# A minibinder along a β-strand of a bacterial thioesterase

The target is a bacterial thioesterase with the sequence: MKQKLSCQLKVRSYELDGYGHVNHAVFLHYYEQARVEFLEQRELSFGSLLKEGYIFVIVRAEVDYIKPLCSADIIEITGKIEDTGESSVTLRQEMRKMPSGELVSKGRFVAVFLDRQTKQPTGVANSFRKAFFDL

The starting design is a 67-residue minibinder: GRIRYLLIILRPDVDPREVEAFFRSYGLDAEAVERSPGRYAIVAPIDPERQEARVEEAYREYERRFR

In silico complex, binder last:
């Protein structure tokens, strides 16, 4: 059975706009932090992939902003691999306010693996395949 | 009832105004936004029920032309 990709974080007071809501750009930062933690949960990092000769970059995102986040909210961000291409991976992420589980945002992120030296698209790193596709 | 935003992260060597105009020619309300010095994304609000097919067509042509 595939492992659940999940992490939690707490909204910080300095991430709020003048109405007490988290700025939408900050949602993207939360999604990125979650991706860093998903890699770490599988013993990977941007640094380890770089040492293997790969750059992992987001090239396209679609984000739904469904409900606002406020000071001290605790969120859970989940993820799953939705699709794969020759050089790409599509990751679906959801953001829920805790403990209620209320959905506040959804995101679909397309990432590409680039060769570190040529900067051209290359195959999905084998370490990534083993960590996320092996089930 | 929610709003979906499409974001396309541009390479540094692509003219953001050219890509902005390209997506606008497909009827998208696209804007080039500088996320950091020299780093641009195209941002567009999307009606997923009415524009999904057009968005995918535009993106395929974008990939062919600009990537």
């Amino acid at each position: 059975m595939k492992q659940k990709l999940s992490c939690q974080l707490k909204v910080r007071s300095y991430e709020l706009d003048g109405y007490g809501h988290v700025n939408h750009a900050v949602f993207l930062h939360y999604y990125e932090q979650a991706r860093v933690e998903f890699l770490e949960q599988r013993e990977l990092s941007f640094g380890s992939l770089l040492k293997e000769g790969y750059i992992f970059v987001i090239v396209r995102a679609e984000v739904d902003y469904i409900k606002p986040l406020c000071s001290a909210d605790i969120i859970e961000i989940t993820g799953k691999i939705e699709d794969t291409g020759e050089s790409s991976v599509t990751l679906r992420q959801e953001m829920r306010k805790m403990p209620s589980g209320e959905l506040v945002s959804k995101g679909r992120f397309v990432a590409v693996f680039l060769d570190r030296q040529t900067k051209q698209p290359t195959g999905v790193a084998n370490s990534f395949r083993k960590a996320f596709f092996d089930l | 009832g929610r709003i979906r935003y499409l974001l396309i992260i541009l390479r540094p060597d692509v003219d953001p105004r050219e890509v902005e105009a390209f997506f606008r020619s497909y009827g998208l309300d696209a804007e080039a936004v500088e996320r950091s010095p020299g780093r641009y994304a195209i941002v567009a609000p999307i009606d997923p029920e009415r524009q999904e097919a057009r968005v995918e067509e535009a993106y395929r042509e974008y990939e062919r032309r600009f990537r």

The site centres on a target β-strand running from I58 to Y65, with L28 on a nearby helix and I66 in the following loop. The binder lays its first strand alongside, so that its I3, Y5, L7 and I9 form backbone hydrogen bonds with target Y65, V63, A61 and V59, respectively. Binder R2 and R4 form salt bridges with target D64, while E56 and Y59, on the binder's second helix, meet target R60.

All structures and binding effects here are computed predictions, not experimental measurements. Each step mutates the parent, meaning the best design so far, and is compared with it. Residues belong to the binder unless marked as the target's.

## The salt bridges and the end of the paired strand

Step 1 combines R2→G and E56→R, and predicted affinity is far lower. In the parent, R2 pairs with target D64 and rests against target I66, while E56 pairs with target R60. The variant cannot be placed reliably, so its contacts are unknown. Glycine removes one charged partner and arginine would set like charges together; either or both could be responsible.

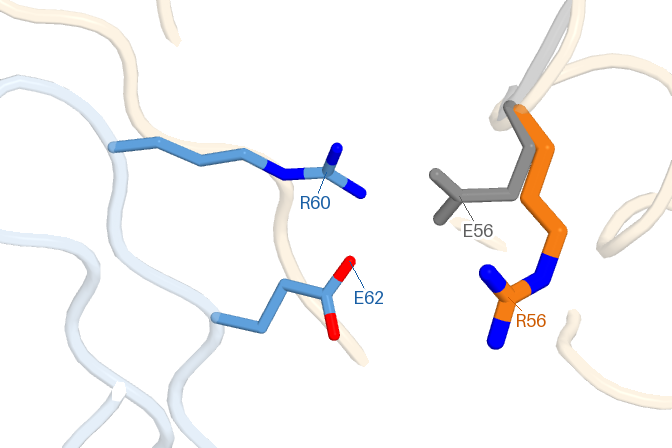
E56→R beside target R60 and E62, with the variant laid onto the parent's pose (old side chain gray, new one orange, target residues blue). Each close-up shows one of several predicted models, with close polar atoms joined by dashes; the text counts only contacts that most of the models share.

With I9→R and R35→M, step 2 is predicted to bind much worse. R9 keeps the backbone bond to target V59 and touches target V57 and V59, but L7 loses its packing against target A61, as does I8 against target R60. On the second strand, M35 gives up a marginal contact with target L28. A charge among nonpolar side chains may unsettle the pairing, although the two mutations are not separated.

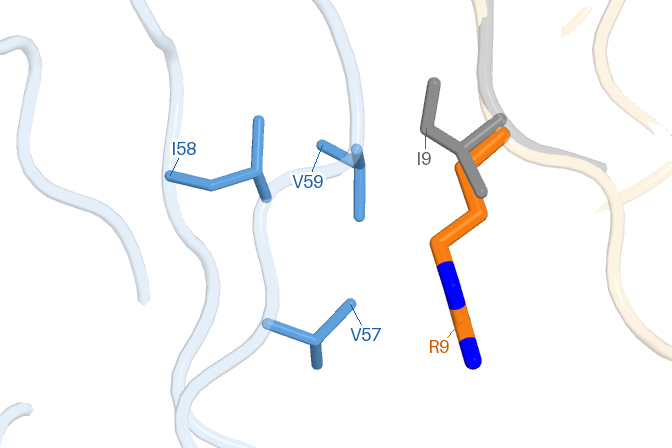
I9→R with target V57, I58 and V59.

Step 3 makes I9→L alone, which lowers predicted affinity. Leucine retains both the hydrogen bond and the packing with target V59, yet neighbouring I8 again loses target R60. Since leucine and isoleucine differ only in branching, shape appears to matter here as well as hydrophobicity.

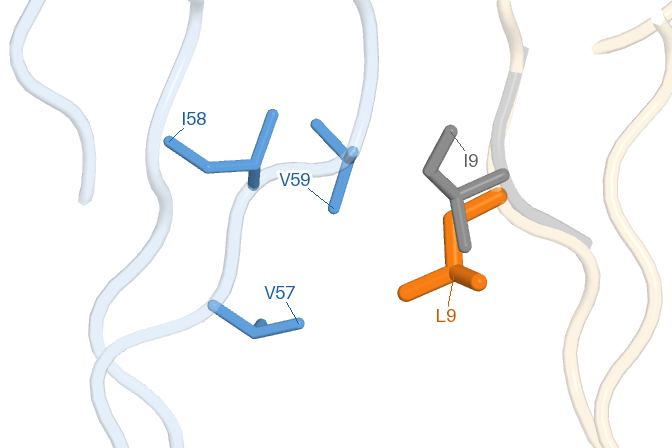
I9→L next to target V57, I58 and V59.

Step 4, E56→G, leaves the design far less likely to bind, by the model. No dependable pose emerges. Glycine removes the carboxylate that pairs with target R60 and also tends to destabilize helices, so the cost may be both electrostatic and structural.

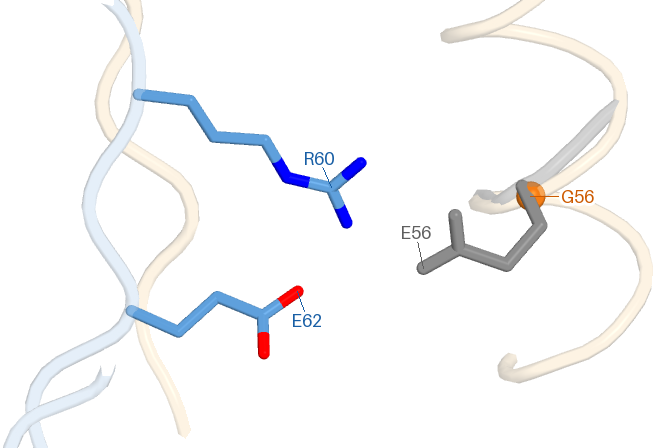
E56→G near target R60 and E62, with the variant superimposed on the parent's pose.

## The middle of the paired strand

Step 5 introduces L7→Q, R35→Y, Y59→F and R67→V, and predicted affinity falls sharply. In the parent, L7 lies against target A61, Y59 against target R60 and the terminal R67 against target V59, while R35 grazes target L28. The model finds no convincing arrangement for the variant, and the loss cannot be assigned to any one mutation.

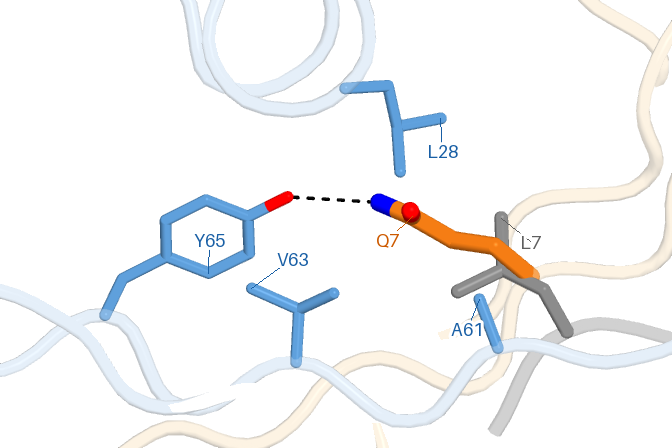
L7→Q among target L28, A61, V63 and Y65.

In step 6, L7→F gives higher predicted affinity. Leucine packs only against target A61; phenylalanine keeps that contact and the backbone bond while also reaching target L28 and V63. The larger ring probably covers more of the nonpolar patch between the target's strand and helix. This variant becomes the parent.

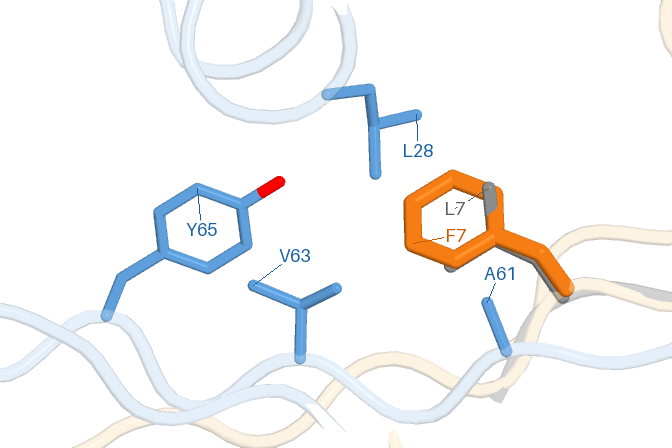
L7→F with target L28, A61, V63 and Y65.

## The start of the strand and the flanking helix

Step 7, I3→Q, leaves predicted affinity about the same and is not retained. Both residues form the backbone hydrogen bond with target Y65, an interaction that requires no particular side chain.

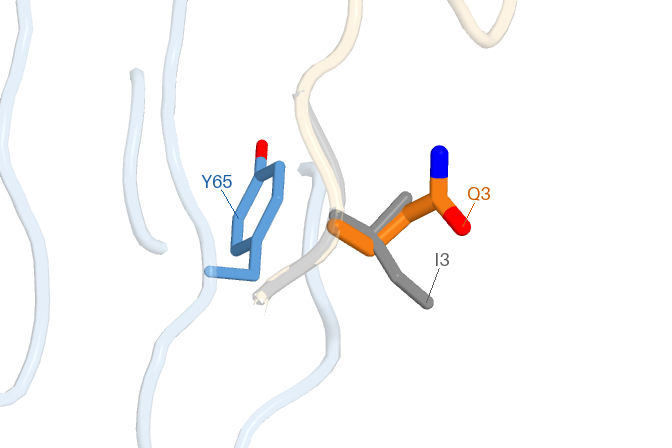
I3→Q beside target Y65.

After R4→I in step 8, the design is predicted to bind worse. The salt bridge to target D64 disappears, and the binder adopts a different pose, with I4 against target L9 and K10. This suggests that the charge pair helps hold the binder at its original site.

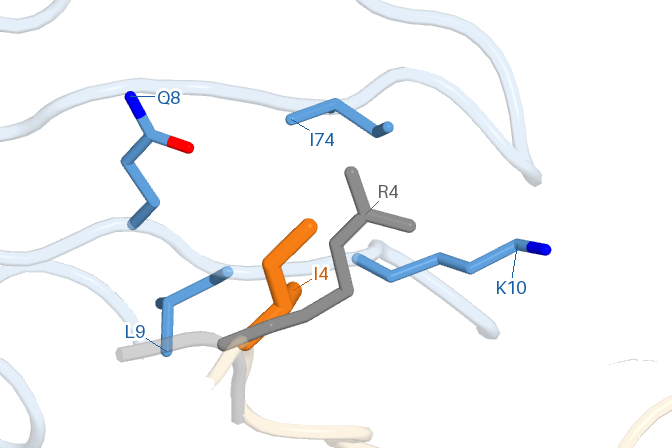
R4→I with target Q8, L9, K10 and I74, the parent binder laid onto the new pose.

Step 9 tries I3→M, with essentially unchanged predicted affinity, and the parent stays. Methionine preserves the backbone bond to target Y65, as glutamine does, supporting the view that this position contributes mainly through its main chain.

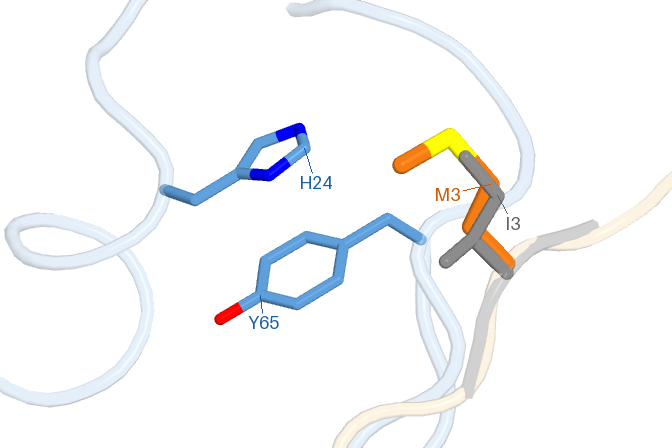
I3→M near target H24 and Y65.

Step 10 pairs V55→G with E56→Q in the second helix, and the model rates binding far less likely. V55 only brushes target R60 and E62, whereas E56 forms the salt bridge; neither replacement keeps a steady contact, and I9 loses its packing against target I58. Glutamine removes a like charge near target E62, but any relief seems outweighed by the lost bridge, a helix loosened by glycine, or both.

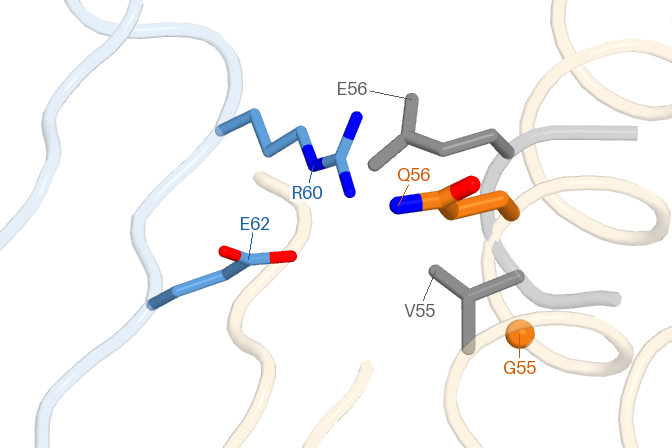
E56→Q and V55→G with target R60 and E62.

Step 11 combines I3→V, F22→Y, E56→R and Y59→F, and is predicted to bind far worse. In the parent, I3 bonds to target Y65, E56 and Y59 engage target R60, and F22, in the first helix, has no lasting target contact. The variant has no reliable pose. Charge reversal is a plausible cause, since every variant lacking E56 has fared much worse, but the other mutations may contribute.

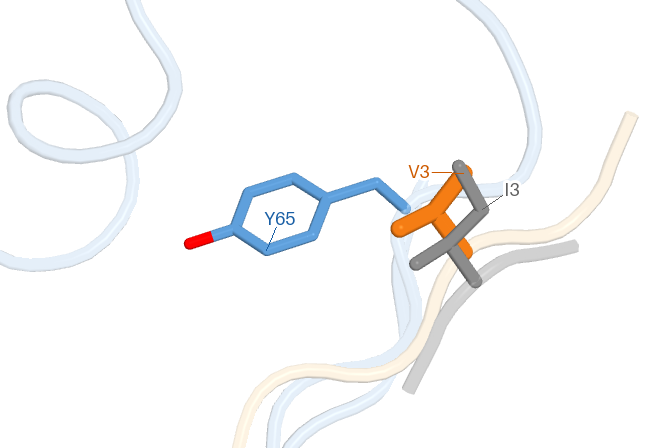
I3→V next to target Y65.

## The nonpolar contacts and the chain termini

In step 12, R2→W and F7→E together raise predicted affinity. W2 keeps the contact with target I66, giving up the salt bridge to target D64 but also removing a positive charge near target K106, and I3 now packs against target Y65. E7 retains the backbone bond to target A61 while losing all the ring's packing. Gains near the N-terminus may outweigh that loss, though neither mutation is tested alone. Both pass into the new parent.

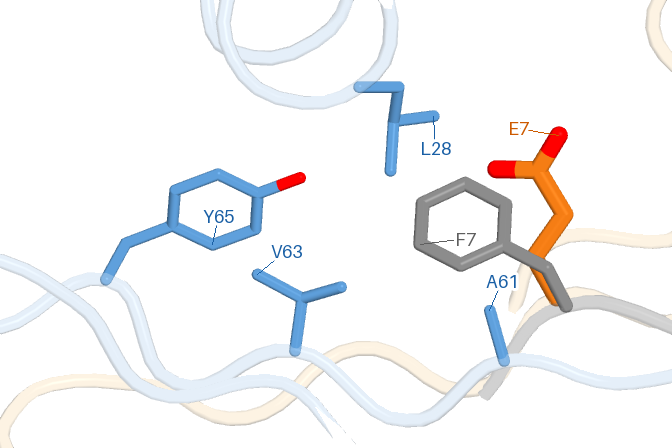
F7→E among target L28, A61, V63 and Y65.

Step 13, I9→P, is less likely to bind, by the model. Proline still touches target V59 but loses the backbone bond to it, as might be expected of a residue with no amide hydrogen. Packing against target I58 also goes, as does that of I8 against target R60. A new contact between E7 and target L28 apparently does not compensate.

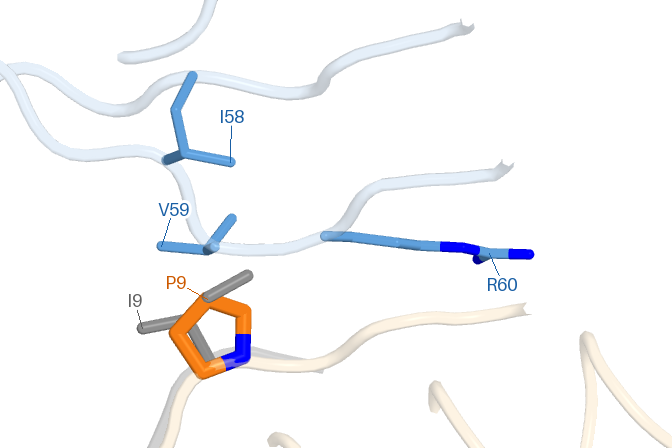
I9→P with target I58, V59 and R60.

With E7→I and R67→M in step 14, predicted affinity holds roughly level. I7 adds packing against target L28 and A61, and M67 settles on target V59, which arginine only skims. Meanwhile I3 loses its packing against target Y65, perhaps offsetting these gains. The parent is kept.

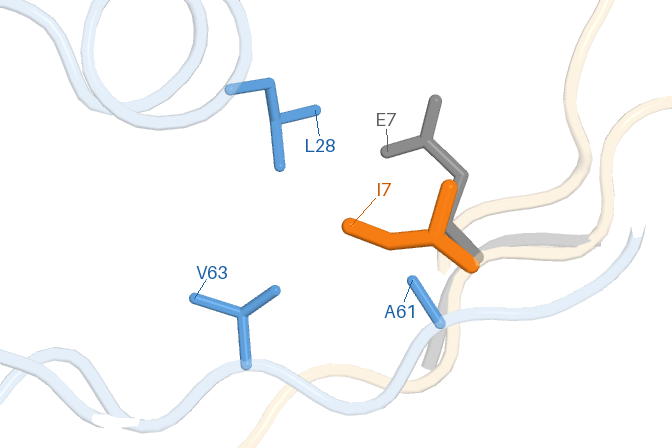
E7→I beside target L28, A61 and V63.

Step 15 makes Y5→M, which is predicted to bind about as well as the parent and is not adopted. Methionine maintains the backbone bond to target V63 and the packing against target Y65, although I3 no longer packs there. An aromatic ring thus seems dispensable at position 5.

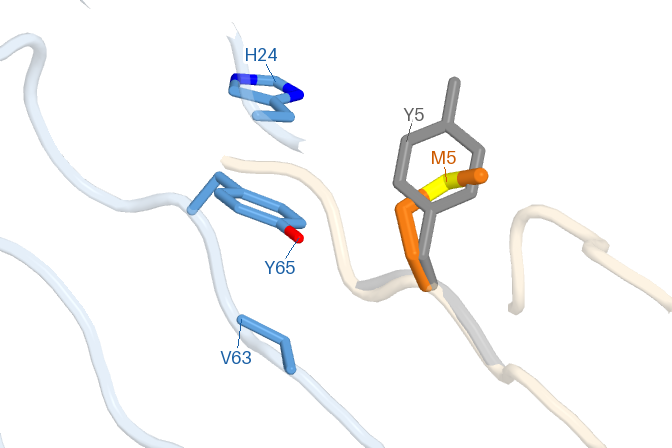
Y5→M near target H24, V63 and Y65.

Step 16 brings together Y5→M, E7→F, R54→A and R67→M, and predicted affinity is higher. F7 regains target L28, A61 and V63, M67 lies against target V59, and M5 keeps the tyrosine's contacts. Position 54, in the second helix, has no steady target contact before or after, and L6 loses its contact with target R60. The restored ring is a plausible contributor given step 6, but its share is not isolated here. All four mutations are carried forward.

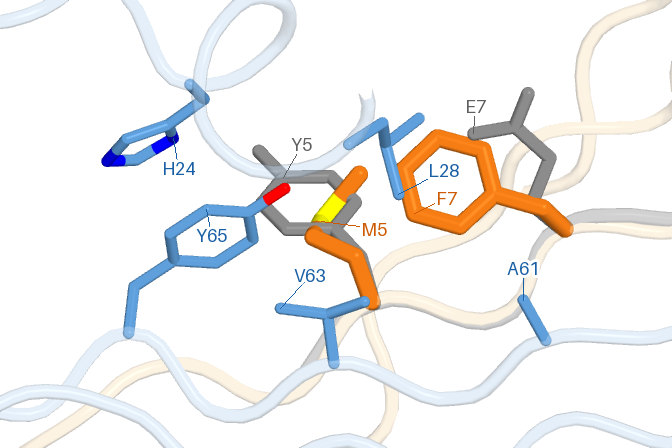
E7→F and Y5→M with target H24, L28, A61, V63 and Y65.

In step 17, I9→F makes the design more likely to bind, by the model. The parent's isoleucine packs only against target V59, whereas phenylalanine spans target I58, V59 and R60 with the backbone bond intact. A broad ring seems to fit this surface better than the aliphatic or charged side chains tried. The mutation is retained.

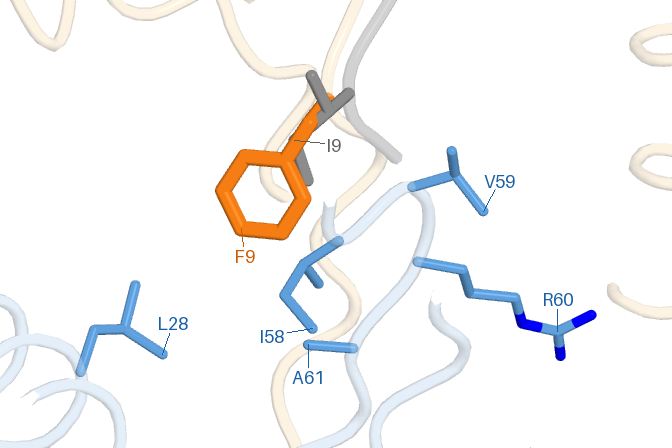
I9→F among target L28, I58, V59, R60 and A61.

## The interface as a whole

The best design comes from step 17 and is predicted to bind far better than the start. It carries R2→W, Y5→M, L7→F, I9→F, R54→A and R67→M.

Its sequence is: GWIRMLFIFLRPDVDPREVEAFFRSYGLDAEAVERSPGRYAIVAPIDPERQEAAVEEAYREYERRFM

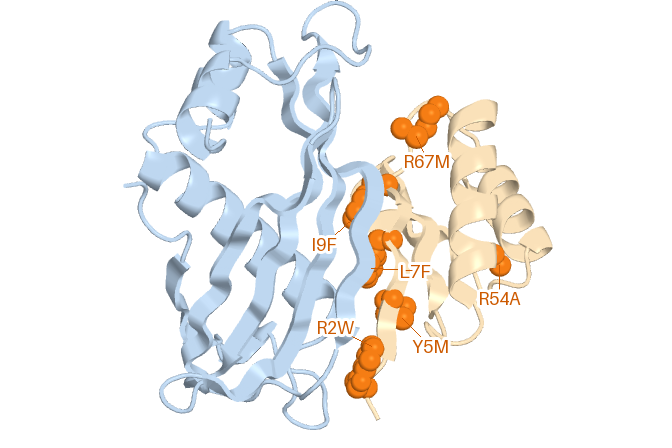
The final complex, with the target pale blue, the binder pale orange and side chains that differ from the start as orange spheres.

The predictions favor a binder strand whose positions 3, 5, 7 and 9 pair through the backbone with target Y65, V63, A61 and V59. Phenylalanine is preferred at 7, over target L28, A61 and V63, and at 9, across target I58 to R60; each helps as a single mutation. Position 7 can nevertheless carry glutamate when tryptophan at 2 covers target I66. Position 3 accepts isoleucine, glutamine or methionine, and position 5 tyrosine or methionine. W2 and M67 supply nonpolar contacts at the termini, though their support comes only from combined mutations.

Around this strand, the model favors complementary charges: arginine at 4 for target D64, and especially glutamate at 56 for target R60, against which I8 and Y59 also pack. The changes to avoid are removing or reversing the charge at 56, exchanging R4 for a nonpolar residue such as isoleucine, and placing proline, leucine or probably arginine at 9.